Interviewer: A phenylalanine sits on a helix of our target, a DUF4258 domain-containing protein from Bacillota, in a site that mixes hydrophobic and charged side chains.

The target sequence is: MNMKEIKKVLMTGKGKIIIGTHTKQRLIKRGYSKGDIVAAIFNGEIVERQGAYKVAIAGRDKDSNPIVVIIAKQSQLLFKVVTVMPPIDHHRFRESV

The starting minibinder is: NLSAKEKFEKEFEDLDKVFKTKEALKELKKMSDKRIKRFLNQIVSDKELQEKLFKEIKKLVKQ

Folding the sequences together gives this model.
């Protein structure tokens, strides 16, 4: 799973990138939107891999602030946004593991 | 809580802002109308909002 594959699914519509209802509610509470996720996919890079199916993308949100988006590959053409966080929270998570 | 109209307007403003970035325009300029519509259908569920955003994207890529 790489940035080309994720961008291709987003740009071509030949598959889906989904946000679960529970995750969507948490994003709204934290002040994130779909625009922030779309921006990070356009401008971001994979900075961490968790097995073969989950990656952390570091990029910039709609206002050019740093953001980390966690995306899981659920099937060949289906990706799920697991969560979104500022880079400091992602850094702290990595250190505690 | 936001009304349906307010949610529509906020989602439009957020996405319009993203589409005006250099990185997004670079990708959008390469895309046919059909691909832009498919892309919008993936990220937006409201058909009226898809149509409004499509018109804005067409304006942006003509520049």
């Amino acid at each position: 799973m790489n940035m080309k594959e994720i961008k291709k699914v987003l740009m071509t519509g030949k598959g889906k990138i989904i946000i679960g209802t529970h995750t969507k509610q948490r994003l709204i509470k934290r002040g994130y939107s779909k625009g922030d996720i779309v921006a990070a996919i356009f401008n971001g890079e994979i900075v961490e891999r968790q097995g073969a199916y989950k990656v952390a993308i570091a990029g910039r949100d709609k206002d050019s602030n740093p953001i980390v988006v966690i995306i899981a590959k659920q099937s060949q053409l289906l990706f799920k946004v697991v969560t979104v966080m500022p880079p400091i929270d992602h850094h702290r998570f990595r250190e505690s593991v | 809580n936001l009304s349906a109209k307010e949610k529509f307007e906020k989602e439009f403003e957020d996405l319009d802002k993203v589409f005006k970035t250099k990185e997004a325009l670079k990708e959008l300029k390469k895309m046919s109308d059909k691909r832009i519509k498919r892309f919008l259908n993936q990220i937006v569920s409201d058909k009226e909002l898809q149509e409004k955003l499509f018109k804005e994207i067409k304006k942006l890529v003509k520049q």

What kind of evidence do we have?

Designer: Every structure and binding outcome here is a computational estimate, with nothing measured. Each mutant is compared with the running best, initially the starting design.

Interviewer: What happens with L15W and R38K in the binder?

Designer: L15 only grazes target G35, and R38 lies near the similarly charged target K14. Predicted affinity is much lower. No reliable binding mode emerges, so contacts cannot tell us which substitution is responsible.

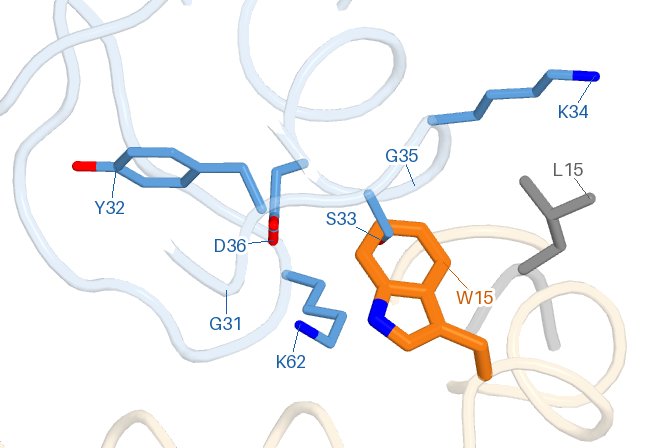
L15W beside target K34, G35 and K62, with the old side chain gray, the new one orange and target residues blue. Here and below, any dashes link polar atoms that lie close in one sampled model; the text counts only contacts that most of the models share.

Interviewer: How about Q42T with I43Y, in the binder's third helix?

Designer: Q42 hydrogen-bonds to the backbone of target V9, L10 and I17. I43 rests against target V38, and its backbone bonds to target K34. This mutant comes out behind in the prediction, with its placement uncertain. Threonine may be too short to replace glutamine's bonds, though the bulky tyrosine could also interfere.

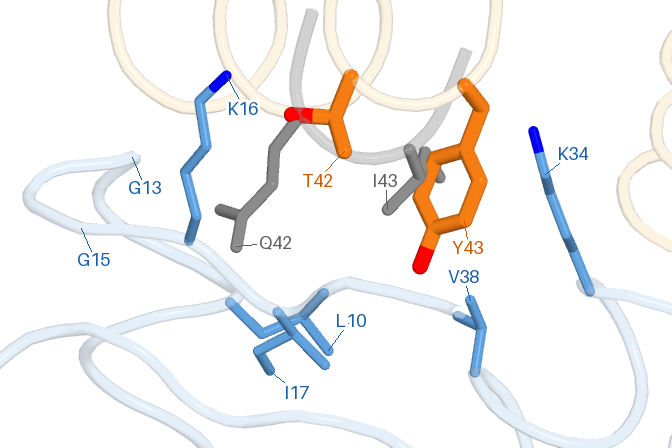
Q42T and I43Y near target L10, I17, K34 and V38.

Interviewer: And R38H with F39L?

Designer: R38 neighbours target K14, while F39 lies against target L10, M11 and F42. The pair is predicted to be damaging, and leaves no dependable complex. Leucine may cover that hydrophobic patch less fully than a ring.

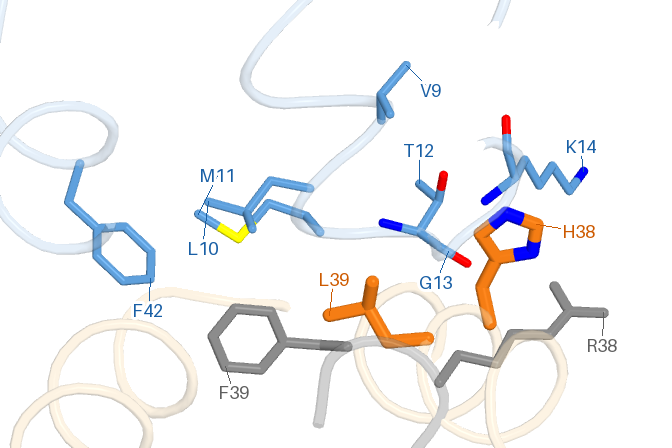
R38H and F39L with target L10, M11, K14 and F42.

Interviewer: What do E11A and L15Y do in the first helix?

Designer: E11 and L15 brush target K34 and G35, respectively. Predicted affinity is far lower. With the binder's position unresolved, the cause is unclear.

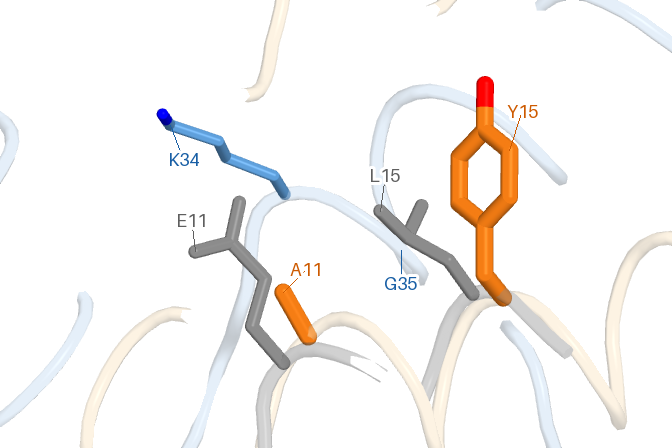
E11A and L15Y beside target K34 and G35.

Interviewer: Suppose we take A24E with R38V?

Designer: A24, in the second helix, touches target F42, and R38 sits by target K14. The mutant falls behind in the prediction and has no clear docking position. Valine removes a possible repulsion, but glutamate may be too large and polar beside the target's ring.

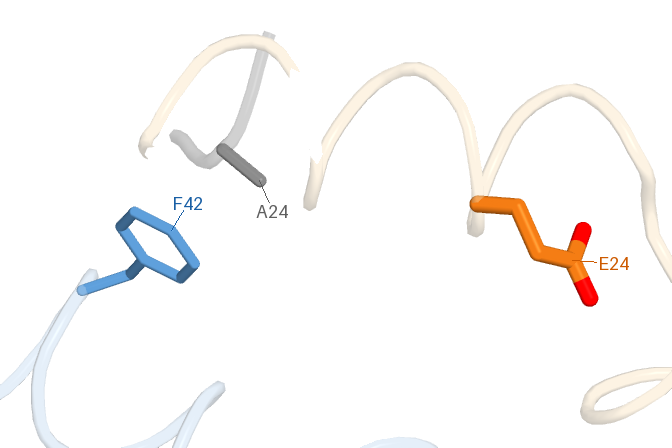
A24E next to target F42.

Interviewer: What about L15W with L28F?

Designer: L15 skims target G35, and L28, in the second helix, has no consistent target contact. Predicted affinity is much higher, making this the running best. W15 now lies across target K34, G35 and V38, and F28 meets target M11. Glycine's lack of a side chain plausibly leaves room for tryptophan, and methionine often pairs well with aromatic rings. The gain comes although Q42 loses its bonds to target V9 and I17, and I43 leaves target V38. Since L15W fares badly alongside R38K, tryptophan cannot simply take the credit.

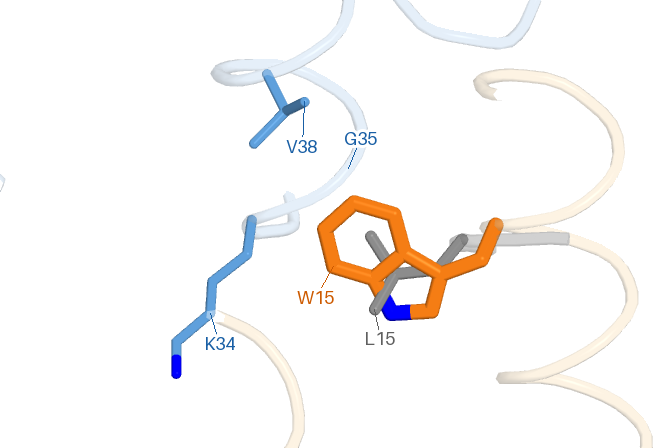
L15W with target K34, G35 and V38.

Interviewer: On that new background, how does F39S fare?

Designer: F39 here contacts target L10 and M11. The substitution is predicted to be severely damaging. No trustworthy arrangement remains, probably because a small polar serine leaves those greasy side chains uncovered.

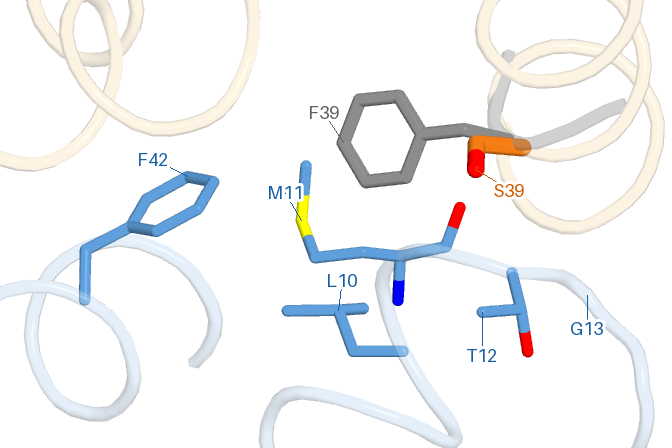
F39S near target L10, M11 and F42.

Interviewer: And F39V?

Designer: It replaces the same ring on target L10 and M11, and comes out far behind in the prediction. The complex is again uncertain. Hydrophobicity alone seems insufficient, since short, branched valine lacks phenylalanine's reach and flat surface.

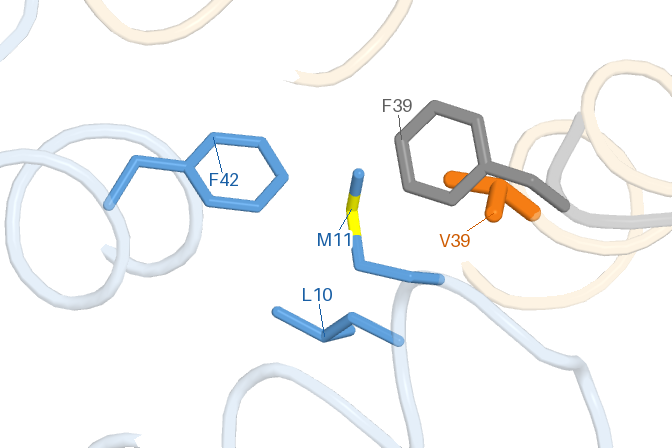
F39V facing target L10, M11 and F42.

Interviewer: What of two tyrosines, D14Y and F39Y?

Designer: D14 leans on target K62, and F39 on target L10 and M11. Predicted affinity is sharply lower, with no settled interface. Tyrosine keeps the ring at 39, but its hydroxyl may be awkward to bury. D14Y could equally contribute.

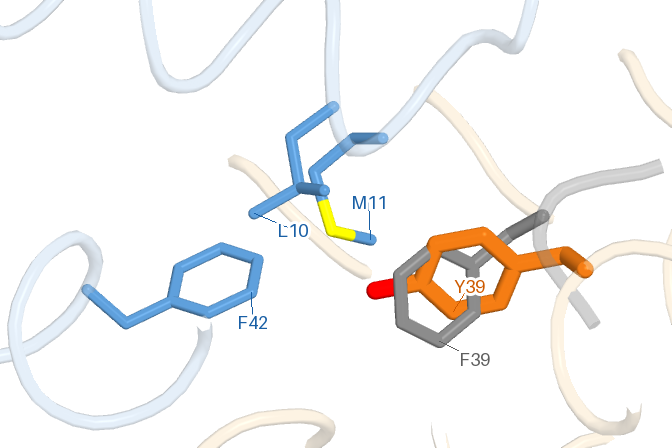
F39Y beside target L10, M11 and F42.

Interviewer: How do E23T and F39E do together?

Designer: E23 touches target F42 and N43, while F39 covers target L10 and M11. They are predicted to be highly damaging, and the new contacts cannot be assigned. A charge in the hydrophobic patch is a likely cost, although E23T is not tested separately.

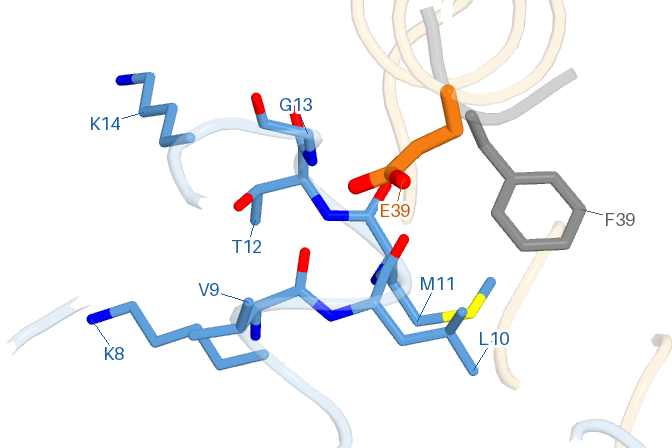
F39E near target L10, M11 and K14.

Interviewer: What happens with R35S and E56Q?

Designer: R35 lightly touches target M11 and T12, and E56, in the fourth helix, makes no lasting target contact. This mutant comes out ahead in the prediction, and both substitutions join the running best. S35 just grazes target M11 and Q56 still has no regular partner, so the contacts do not explain the gain.

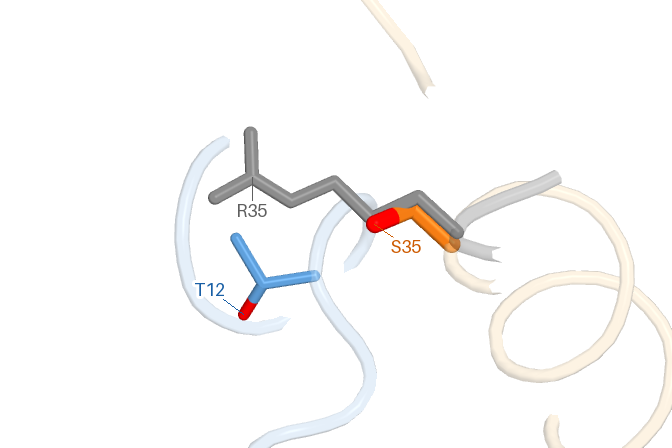
R35S beside target T12.

Interviewer: And K17Q with Q42L?

Designer: K17 forms a salt bridge with target D63. In this running best, Q42 hydrogen-bonds to the backbone of target L10 and I17. Predicted affinity is far lower, and the binder has no convincing placement. Glutamine lacks the charge for the bridge and leucine's side chain cannot hydrogen-bond, so either loss could matter.

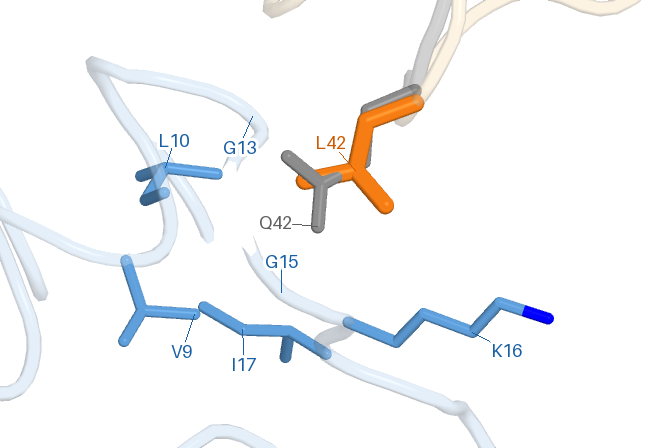
Q42L with target V9, L10 and I17.

Interviewer: What about D14N with Q42M?

Designer: D14 contacts target K62, and Q42 holds the backbone of target L10 and I17. The pair lands well behind in the prediction, by a large margin. There is no reliable structure to inspect, but methionine offers similar length without the amide, which suggests that polar group matters. Neutralising D14 may also play a part.

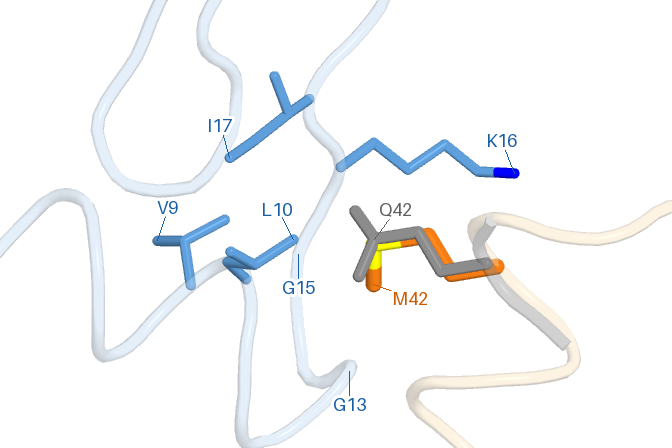
Q42M near target V9, L10 and I17.

Interviewer: How does M31A fare on its own?

Designer: M31, in the loop between the second and third helices, presses against target M11. The substitution is predicted to be advantageous and enters the running best. A31 hardly reaches target M11, but binder E27 now settles against it. Trimming the loop side chain may let the second helix fit more snugly.

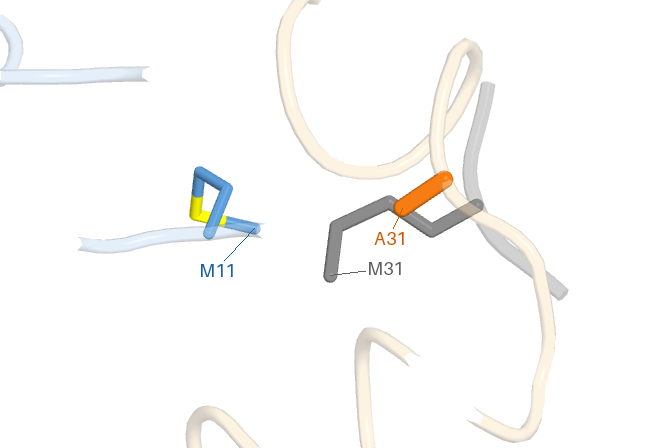
M31A next to target M11.

Interviewer: What if F28L restores the original leucine?

Designer: F28 sits against target M11. With leucine back, predicted affinity is much lower and the binding mode becomes uncertain. This isolates F28 as important in the running best, probably because its broad ring fits against the methionine better.

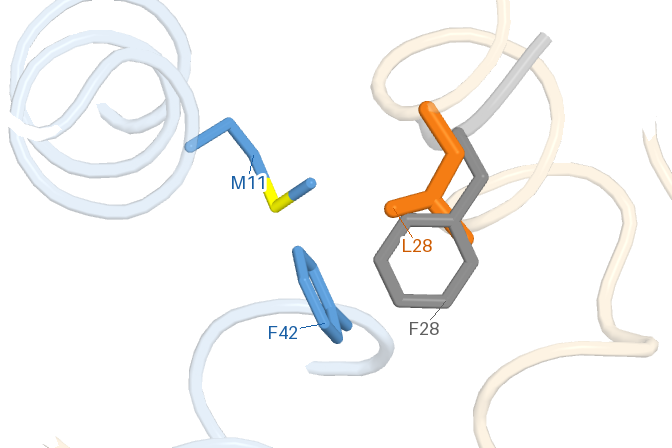
F28L with target M11 and F42.

Interviewer: And V18Y together with Q42W?

Designer: V18 nestles among target G35, A39, F42 and K62, while Q42 bonds to the backbone of target L10 and I17. The combination is predicted to be very damaging, without a credible complex. Tyrosine may overfill valine's space, and tryptophan is unlikely to reproduce glutamine's bonds.

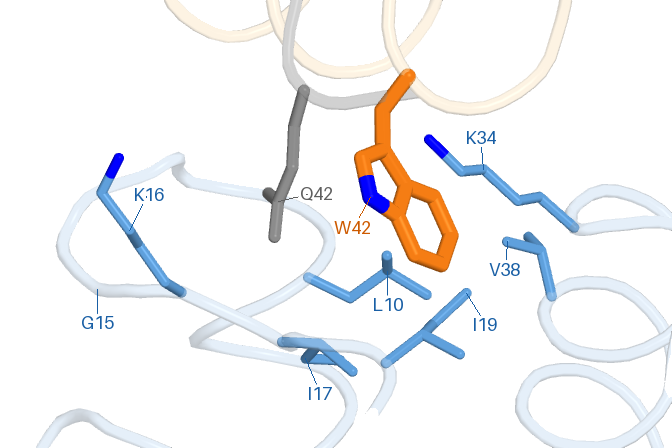
Q42W among target L10, I17, K34 and V38.

Interviewer: What do A24V and F39G give?

Designer: A24 touches target F42, and F39 by now spans target L10, M11, V38 and F42. The mutant trails far behind in the prediction, its contacts unresolved. Glycine presumably leaves a hole and loosens the helix, while valine may crowd the target's ring.

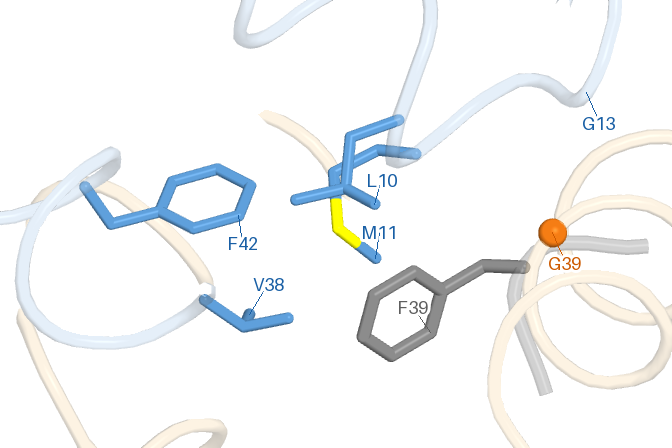
F39G near target L10, M11, V38 and F42.

Interviewer: How about E23Q with S35M?

Designer: E23 contacts target F42 and N43 and makes a salt bridge with target R60. S35 brushes target M11 and T12. Predicted affinity is lower. Q23 keeps the packing but loses the bridge, and M35 touches the same residues as lightly as serine. The missing charge pair is the likeliest reason, though the substitutions are not separated.

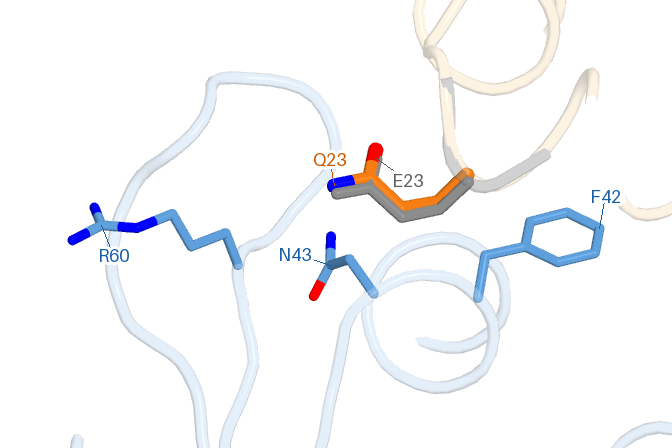
E23Q beside target F42, N43 and R60.

Interviewer: Which design is best overall?

Designer: The one carrying L15W, L28F, M31A, R35S and E56Q. Its predicted affinity is far higher than the starting design's, and its interface is modelled with confidence.

Its sequence is: NLSAKEKFEKEFEDWDKVFKTKEALKEFKKASDKSIKRFLNQIVSDKELQEKLFKQIKKLVKQ

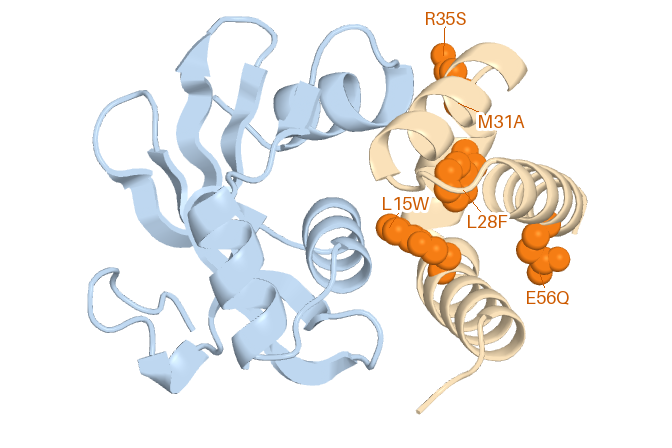
The whole final complex, with the target pale blue, the binder pale orange and side chains that differ from the start as orange spheres.

Interviewer: So what does this target want from a binder?

Designer: The predictions favor aromatic cover for its hydrophobic patch: binder F39 over target L10, M11, V38 and F42, and binder F28 against target M11. Single substitutions support both. They also favor a small alanine over methionine at loop position 31.

The remaining preferences come from paired substitutions and are less certain. Binder W15 suits the surface around target G35 when accompanied by F28, while compact V18 and A24 fit beside target F42. Binder Q42 supplies an amide for the backbone of target L10 and I17, and binder K17 and E23 supply opposite charges for target D63 and R60, respectively.

The predictions argue against shrinking either phenylalanine, making position 39 polar, enlarging positions 18 or 24, replacing the glutamine at 42, or neutralising either salt bridge.